# Substitutions in a minibinder against a predicted phosphodiesterase

The target is a predicted phosphodiesterase from Thermodesulfobacteriota, or possibly one domain of it.

Target sequence: MARAAVLSDIHGNMEALTAVLEAARREGVDAVWHLGDLVGYNADPDQCMDMLRDRNAVGVQGNHDLAAVDPQIAQSFNVLAHEALLYTLTRLHSAHVSHLYSLPLYQVMDQRVLLCHGTPETPHSYILTVFQAKRIFNLLRKKFPQVRICFHGHTHVQRLWVRDQRGKVTAQDISSREMELDPELMYIINPGSVGQPRQKDRRAHFLIFDTERPSVTFRAVEYDVAAAQRKIRRAGLPEYLALRLEDGI

Starting design, an 89-residue minibinder: DEEDDDDEDDEELMSLLEKAEKDFEKNGTASKKDIFKALKKFAKMFDDDDAEDALELNEKGFEELYDFGDGNDYQKYLIKDLMEMAQSR

The two are predicted to dock like this:
Amino acid sequence: MARAAVLSDIHGNMEALTAVLEAARREGVDAVWHLGDLVGYNADPDQCMDMLRDRNAVGVQGNHDLAAVDPQIAQSFNVLAHEALLYTLTRLHSAHVSHLYSLPLYQVMDQRVLLCHGTPETPHSYILTVFQAKRIFNLLRKKFPQVRICFHGHTHVQRLWVRDQRGKVTAQDISSREMELDPELMYIINPGSVGQPRQKDRRAHFLIFDTERPSVTFRAVEYDVAAAQRKIRRAGLPEYLALRLEDGI
Amino acid sequence: DEEDDDDEDDEELMSLLEKAEKDFEKNGTASKKDIFKALKKFAKMFDDDDAEDALELNEKGFEELYDFGDGNDYQKYLIKDLMEMAQSR
Repeated sequence: MARAAVLSDIHGNMEALTAVLEAARREGVDAVWHLGDLVGYNADPDQCMDMLRDRNAVGVQGNHDLAAVDPQIAQSFNVLAHEALLYTLTRLHSAHVSHLYSLPLYQVMDQRVLLCHGTPETPHSYILTVFQAKRIFNLLRKKFPQVRICFHGHTHVQRLWVRDQRGKVTAQDISSREMELDPELMYIINPGSVGQPRQKDRRAHFLIFDTERPSVTFRAVEYDVAAAQRKIRRAGLPEYLALRLEDGI
Repeated sequence: DEEDDDDEDDEELMSLLEKAEKDFEKNGTASKKDIFKALKKFAKMFDDDDAEDALELNEKGFEELYDFGDGNDYQKYLIKDLMEMAQSR
């Protein structure tokens, strides 16, 4: 396998997922990897899960996926997320629930790549600050010494952290050009959100990973936001969940 | 490694983080100023001038980060992560 599309935080947005999968096909990807949060917020959680299954996607459990199968987790969600989760449960069949339950917390790919949702330890924690990135780099060095690249999601923001050979951790500017990765360094990389971007850009976000170079190429694709919004409104979901899609917040 | 010089800074950092945790539990949010101050102290304790400079240069960005998302979960887990990092020094 040479090229993978890395997706995260799909959140039941069928229009966004459709656009991303078509863009990935045009890029010639061999595999689809997901970093969790297949469900929550948007109106088509079951269809998104079916689309990923039909593509033989491999992935991990996000916090919304876990909440869909654990009522105690669901109780801790904010009002908007909790209302969307209740709607999600009305759409899922037993096969969907079983699949969400079966998703692993993390997945090591080819010894050198780790997939997770929040951090390798939990789907709930964020990697937003340099301090959180430093903590996770240290965790990787101790528990996963062969891993050089950790893909994660959860923040809905594209980001690339690098740890150099001296141990200095910095964020790199995101670019739509192919970014070659130094195989001797360590990376923590977020593809952004397919279904609910939060970088003031309404486009669906993902990345292409070339396993052989190695390299990442960040992508943002237009999709029918209005159609996704109409579905949210028709489903009776909170209006803000529709409004936020227009501004990418 | 002797950490005698860090004991007073550790107490101050833990006090800020414990206050933030209490404020979060009571009010559903913690003070942006307290968290930002804790981050700056944390950067100095780890001798990480680049992190301190990045925080200072991006004070507005920190405020946007702190309001990130549509819920209080990121504040909760940020505070938890910082406490764990401070305790594990």

All structures and binding effects here are model predictions, and experiments might show otherwise.

## 1. E64R, F68A, M85E

The E64R/F68A/M85E design is compared with the reference, initially the starting design, and its binding is predicted to be worse. No reliable pose emerges. In the reference, binder Phe68 in helix 3 lies against target Leu128, Thr155, Val157 and Arg198, Met85 in helix 4 meets target Phe131 and Arg135, and Glu64 has no stable partner. Lost nonpolar surface or altered charge could be responsible.

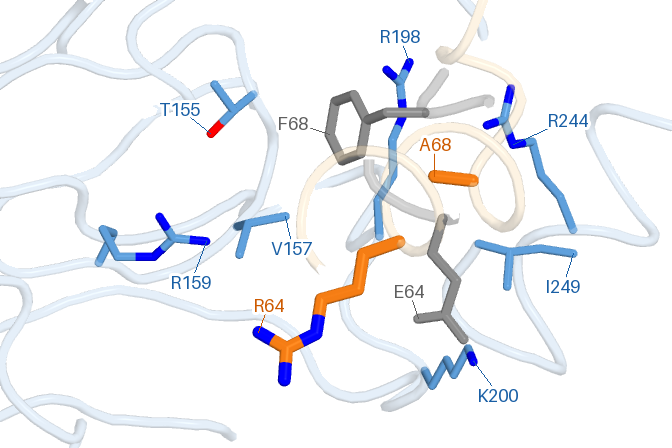
F68A and E64R, laid onto the earlier pose near target Thr155, Val157 and Arg198, with old side chains gray, new ones orange and target residues blue. Here and below, any dashes link polar atoms that lie close in one sampled model; the text counts only contacts that most of the models share.

## 2. E64I, F68A, D70E

With E64I, F68A and D70E applied, predicted binding is enhanced, and this design becomes the reference. The binder shifts, and its Ile64 finds a nonpolar partner in target Val157. Ala68 retains contact with target Arg198 and forms a backbone hydrogen bond to Arg244. In the following loop, Glu70 preserves the hydrogen bond to target Tyr41 and the salt bridge to Arg198, but not that to Arg244. The ring at position 68 thus appears dispensable in this setting, although no substitution can be credited alone.

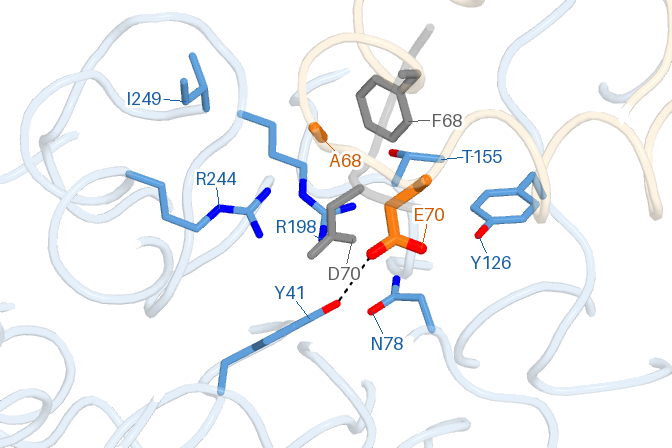
D70E and F68A beside target Tyr41, Arg198 and Arg244.

## 3. L39R, L65M, E84S

L39R/L65M/E84S vs. the reference: predicted to be weaker. Binder Leu39 in helix 2 rests on target Phe131, which Arg39 only grazes. Ser84 in helix 4 cannot maintain the glutamate's salt bridge to target Arg135, while Met65 in helix 3 keeps the leucine's contacts with target Tyr126 and Leu128. Replacing nonpolar packing on Phe131 with a charged side chain is a plausible cost.

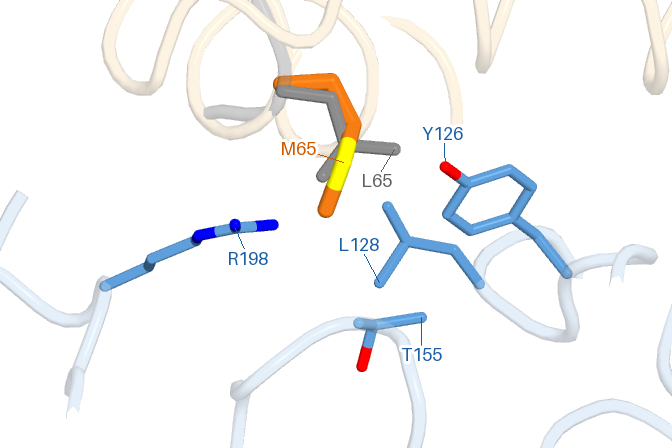
L65M beside target Tyr126 and Leu128.

## 4. L57D, E84L

For the binder carrying L57D and E84L, the modelled association is favored over the reference, which it replaces. Binder position 57 in helix 3 loses contact with target Trp161, and position 84 loses its salt bridge to target Arg135, so local contacts do not explain the gain. The pose shifts, bringing binder Leu39, Ala51 and Leu55 against target Thr129, Phe131 and Val130, respectively, while some other contacts lapse. Better seating on this largely nonpolar patch may account for the result.

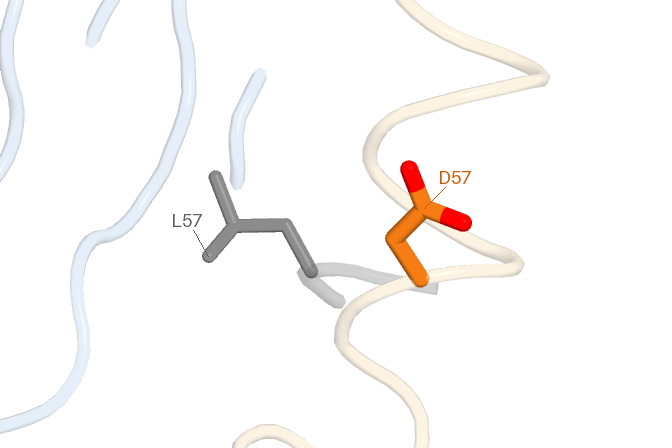
L57D, with the old binder laid onto the new pose and no target residue near enough to draw.

## 5. D50M, L55F, L65F

Against the reference, the D50M/L55F/L65F design is predicted to bind far worse. All three positions lie in binder helix 3. Met50 moves from the aspartate's partner, target Lys168, to Val130 and Phe131, which Phe55 no longer holds. Phe65 keeps target Leu128 but exchanges Val157 for Tyr126 and Thr155. The displaced binder also loses the salt bridge from its Asp48 to target Lys134. The rings may be too bulky for sites that accommodate leucine.

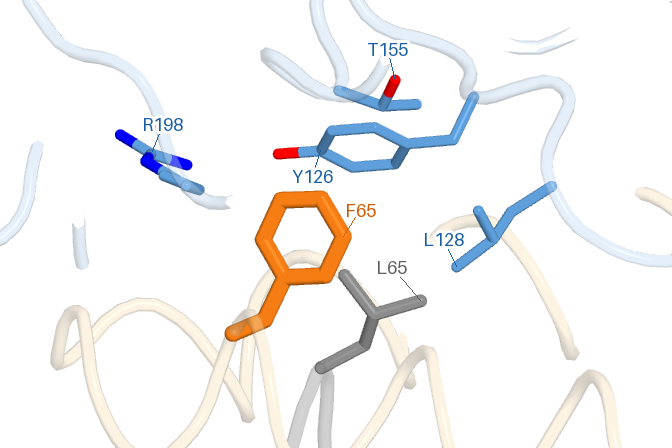
L65F near target Tyr126, Leu128 and Thr155, with the old binder laid onto the new pose.

## 6. L39M, Y74F, Y77R

With L39M, Y74F and Y77R applied, binding is expected to be greatly reduced. The design yields no trustworthy pose. In the reference, binder Leu39 touches target Thr129 and Phe131, and Tyr77 in helix 4 covers target Ser125 and Tyr126. Binder Tyr74 lies against target Tyr126, Leu128 and Thr155 and hydrogen bonds to Arg198 and the Thr155 backbone. Phenylalanine lacks the hydroxyl for such bonds and arginine brings charge to a packing site, but their effects cannot be separated.

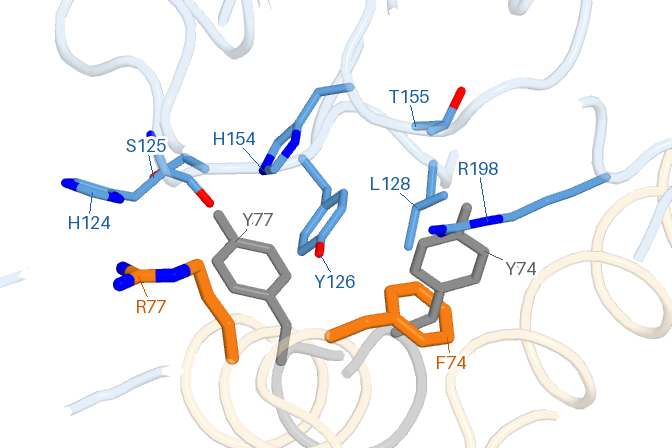
Y74F and Y77R beside target Ser125, Tyr126, Thr155 and Arg198.

## 7. L65F, Y74H

L65F/Y74H vs. the reference: much weaker in the prediction. Binder Phe65 keeps target Leu128 but trades Val157 for Thr155. His74 retains only target Tyr126, giving up both the tyrosine's hydrogen bonds and its packing on Leu128 and Thr155. The smaller, more polar ring probably covers these target loops poorly, though L65F also appeared in the unfavorable design 5.

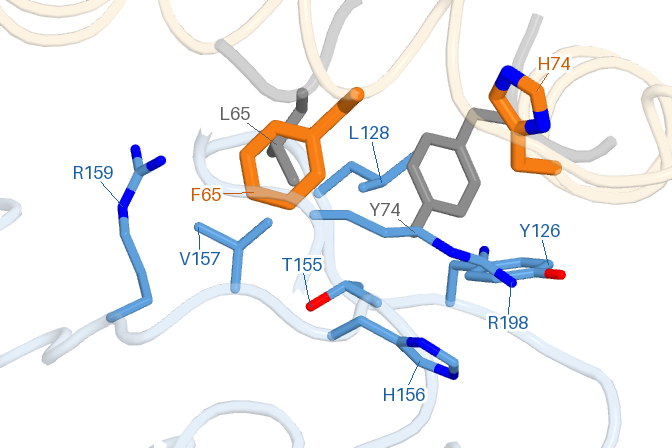
Y74H and L65F beside target Tyr126, Leu128, Thr155 and Val157.

## 8. F36Y, M85V

For the binder carrying F36Y and M85V, the predicted association is strongly disfavored relative to the reference. Binder position 36 in helix 2 has no stable target partner in either form. Met85 brushes target Phe131, Gln132 and Arg135, and Val85 only Arg135. As the pose shifts, binder Ala43 and Ala51 leave target Phe131. The small local changes suggest an indirect effect, perhaps on helix packing or on helix stability, which valine tends to lower.

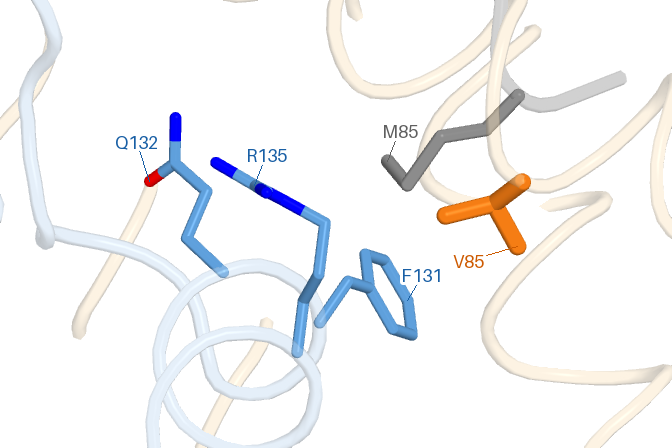
M85V near target Phe131, Gln132 and Arg135.

## 9. A68N, Y77E, D81T

The A68N/Y77E/D81T design is set against the reference, and its computed binding is far worse. Its placement is uncertain. In the reference, binder Ala68 touches target Arg198, Tyr77 covers target Ser125 and Tyr126, and Asp81 in helix 4 forms a hydrogen bond to target Gln132 and a salt bridge to Arg135. Threonine cannot supply that charge, nor glutamate the aromatic surface, so helix 4 may lose its hold.

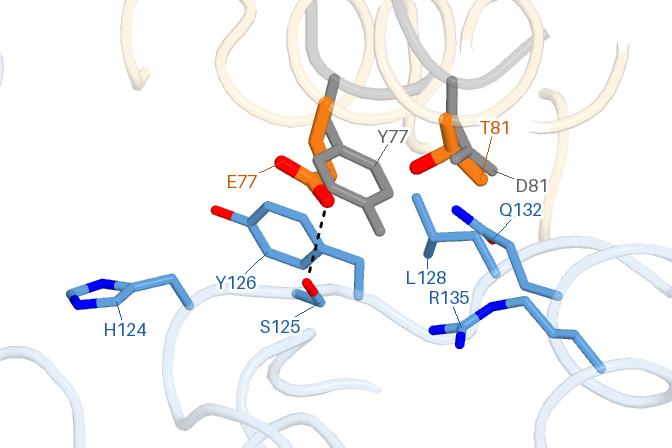
Y77E and D81T near target Ser125, Tyr126, Gln132 and Arg135.

## 10. F62I, D73E, M85I

With F62I, D73E and M85I applied, modelled binding is reduced. Binder Ile62 in helix 3 gains contact with target Thr129, and Ile85 sits more firmly than methionine on target Phe131 and Arg135. Position 73 in helix 4 remains marginal, with Glu73 skimming target Tyr126. However, binder Leu39, Ala43 and Leu55 lose contact with target Thr129, Phe131 and Val130, respectively, which may outweigh the gains.

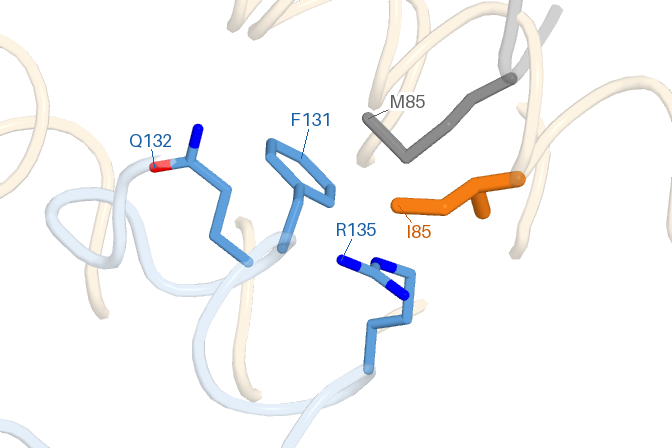
M85I beside target Phe131, Gln132 and Arg135.

## 11. L55T, Y74Q, D81E

L55T/Y74Q/D81E vs. the reference: predicted to be much weaker. No dependable pose is found. Threonine offers less nonpolar surface than binder Leu55 presents to target Val130 and Phe131, and glutamine puts an amide where Tyr74 meets target Tyr126, Leu128 and Thr155. Glu81 keeps the charge that pairs with target Arg135 but alters its reach. Any of these could contribute.

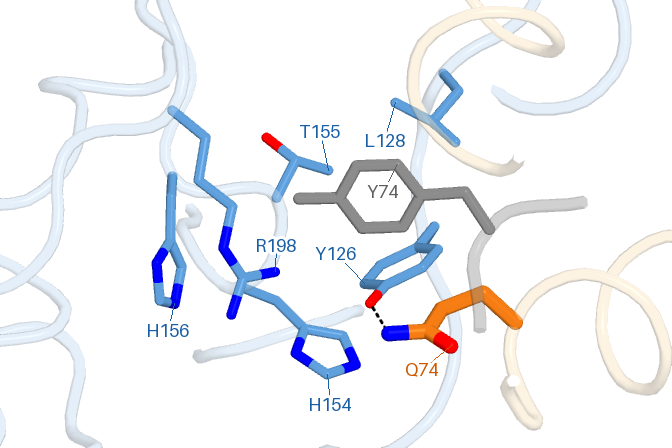
Y74Q near target Tyr126, Leu128, Thr155 and Arg198.

## 12. D53E, M85I

For the binder carrying D53E and M85I, the computed association is disfavored relative to the reference. Binder position 53 in helix 3 loses a faint contact with target Lys168. Ile85 again lies against target Phe131 and Arg135, but the pose shifts, and binder Leu39, Ala51 and Leu55 leave target Thr129, Phe131 and Val130. As in design 10, closer packing at position 85 seems not to compensate for losses on this patch.

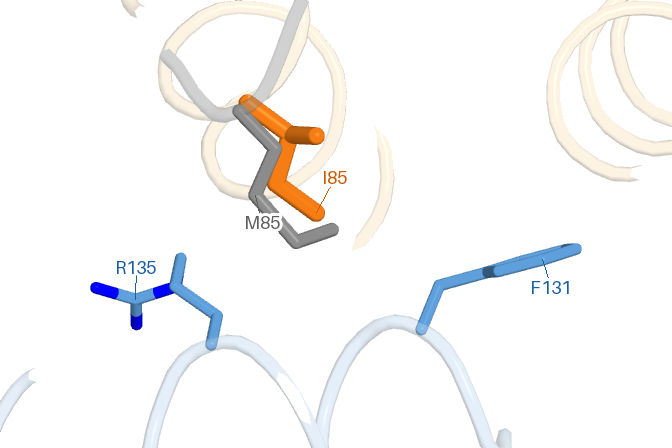
M85I near target Phe131 and Arg135, with the old binder laid onto the new pose.

## 13. L55F, D73E, M85Q

Compared with the reference, the L55F/D73E/M85Q design is predicted to bind far worse. Binder Glu73 and Gln85 firm up previously faint contacts with target Tyr126 and Arg135, respectively. Phe55, however, loses target Val130 and Phe131, and in the shifted pose binder Leu65 leaves target Val157. Together with design 5, this suggests that phenylalanine fits poorly at position 55.

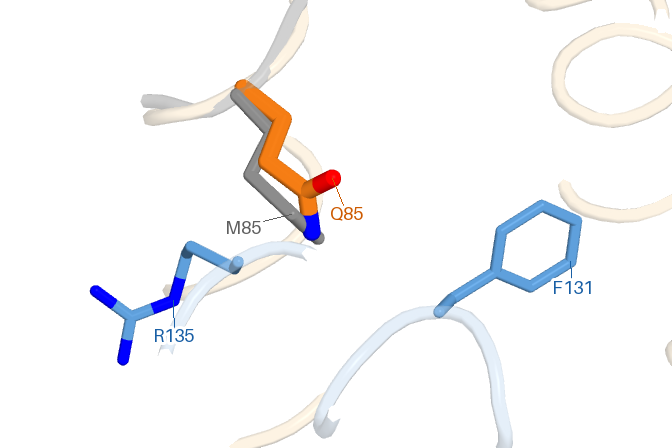
M85Q near target Phe131 and Arg135, with the old binder laid onto the new pose.

## 14. D50S, L65I, D73N

With D50S, L65I and D73N applied, predicted binding is sharply reduced. Binder Ser50 meets target Val130 instead of Lys168, and Asn73 remains peripheral to target Tyr126. Ile65 gives up the leucine's packing on target Leu128 and Val157 for glancing contacts with Tyr126, Thr155 and Arg198. The pose shifts, again separating binder Leu39, Ala51 and Leu55 from their partners. Side-chain shape at position 65 may therefore matter as well as hydrophobicity.

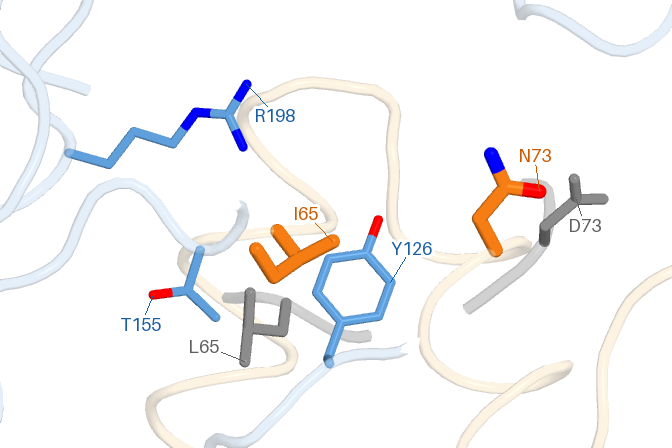
L65I and D73N near target Tyr126, Thr155 and Arg198, with the old binder laid onto the new pose.

## 15. E11K, M45L, Y74M

E11K/M45L/Y74M vs. the reference: predicted to be stronger, making this the new reference. Binder positions 11 and 45, in helices 1 and 2, make no stable target contact before or after. Met74 keeps the tyrosine's packing on target Tyr126, Leu128 and Thr155 without its hydrogen bonds. Binder Leu65 additionally reaches target Thr155 and Arg159, and Asp73 hydrogen bonds to target Tyr126. Flexible methionine may let its neighbors settle in a way that rigid or polar replacements do not, although the other substitutions could help through the fold.

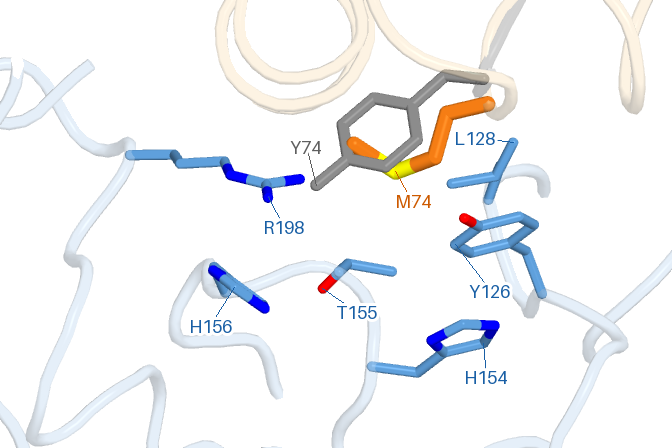
Y74M beside target Tyr126, Leu128 and Thr155.

## 16. A43I, Y77E

For the binder carrying A43I and Y77E, the modelled association is strongly disfavored relative to the reference. The pose cannot be assigned reliably. Binder Ala43 in helix 2 lies at the edge of target Phe131, where isoleucine may crowd the interface. Y77E again removes the ring that covers target Ser125 and Tyr126.

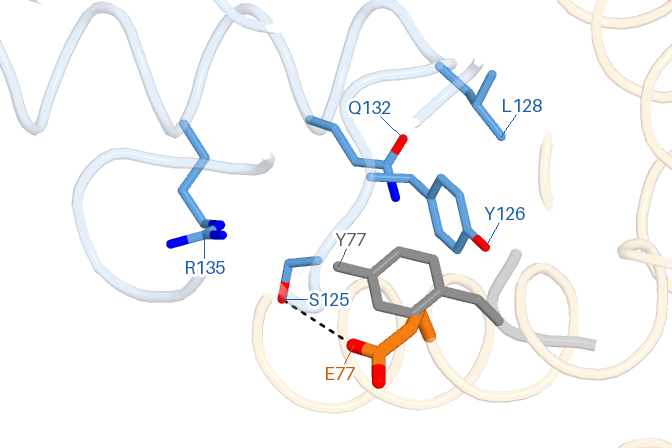
Y77E near target Ser125 and Tyr126.

## 17. D48E, Y77E, S88E

The D48E/Y77E/S88E design is compared with the reference, and its binding is predicted to be far worse. In the binder loop after helix 2, Glu48 loses the aspartate's salt bridge to target Lys134 despite having the same charge. Glu77 still touches target Ser125 and Tyr126 and gains a hydrogen bond to Ser125, while position 88 remains without a partner. The pose shifts, drawing binder Ala51 and Ala54 off target Phe131 and Val130. Every design with Y77E fares poorly, though none isolates it.

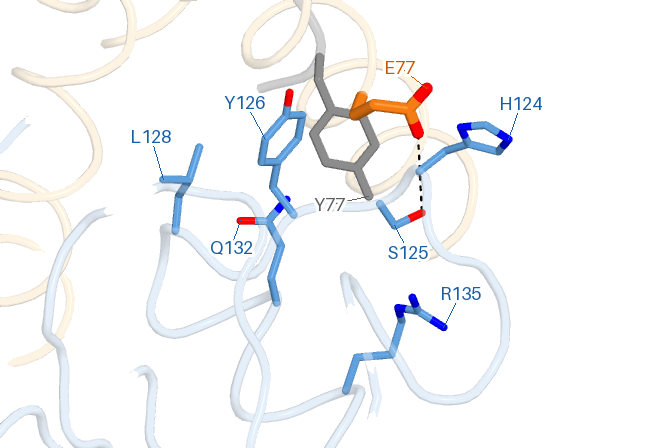
Y77E beside target Ser125 and Tyr126.

## 18. D48Q, A51L

With D48Q and A51L applied, binding is expected to be greatly reduced. The binder adopts a different pose. Its Gln48, unable to form the salt bridge to target Lys134, instead touches Tyr126 and hydrogen bonds to the backbone of His124 and Tyr126. Leu51 only skims target Thr129, Phe131 and Gln132, whereas alanine sits against Phe131. Lost charge pairing and added bulk may both dislodge the binder.

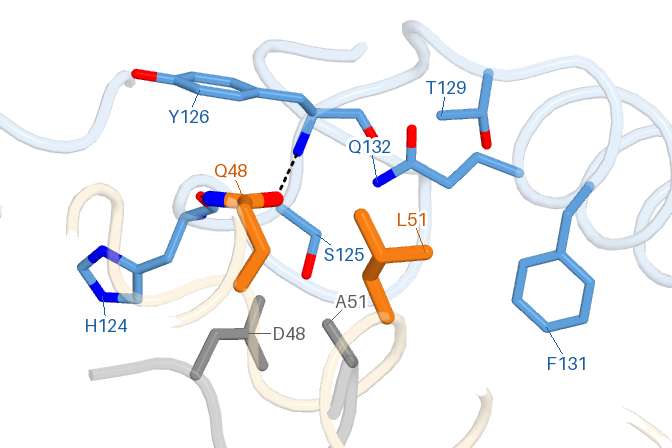
D48Q and A51L near target His124, Tyr126 and Phe131, with the old binder laid onto the new pose.

## Final design and target preferences

Design 15 is the best overall, carrying E11K, M45L, L57D, E64I, F68A, D70E, Y74M and E84L. It has a confidently modelled interface and is predicted to bind far better than the starting design.

Final sequence: DEEDDDDEDDKELMSLLEKAEKDFEKNGTASKKDIFKALKKFAKLFDDDDAEDALEDNEKGFEILYDAGEGNDMQKYLIKDLMLMAQSR

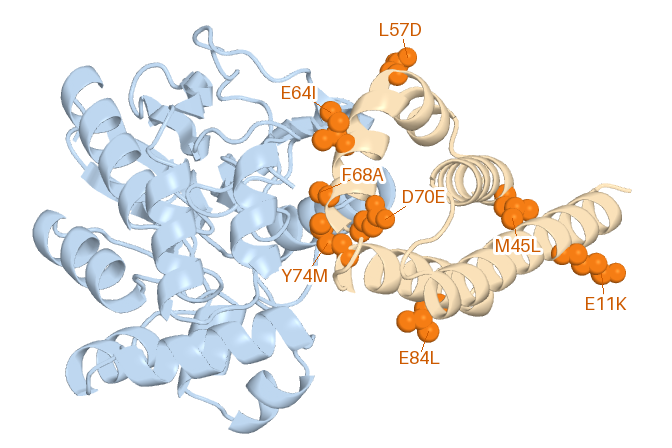
The final complex, with the target pale blue, the binder pale orange and side chains that differ from the start as orange spheres.

The predictions favor closely fitting nonpolar side chains on two target surfaces, although no substitution was tested alone. Target Thr129, Val130 and Phe131 are covered chiefly by binder Leu39, Phe42, Leu55, Leu78 and Met85, with small alanines at 51 and 54. The target loops bearing Tyr126, Leu128, Thr155 and Val157 favor leucine at binder position 65, methionine at 74 and tyrosine at 77. Polar contacts flank these surfaces: binder Asp48, Asp67 and Asp81 pair with target Lys134, Lys200 and Arg135, respectively, and Asp73 hydrogen bonds to target Tyr126.

The predictions disfavor designs with phenylalanine at binder position 55 or 65, added bulk at 43 or 51, charge at 39 or 77, histidine or glutamine at 74, or replacements for Asp48, Asp81 or Met85, even conservative ones. New local contacts appear to be worth little when the binder slips off target Val130 and Phe131.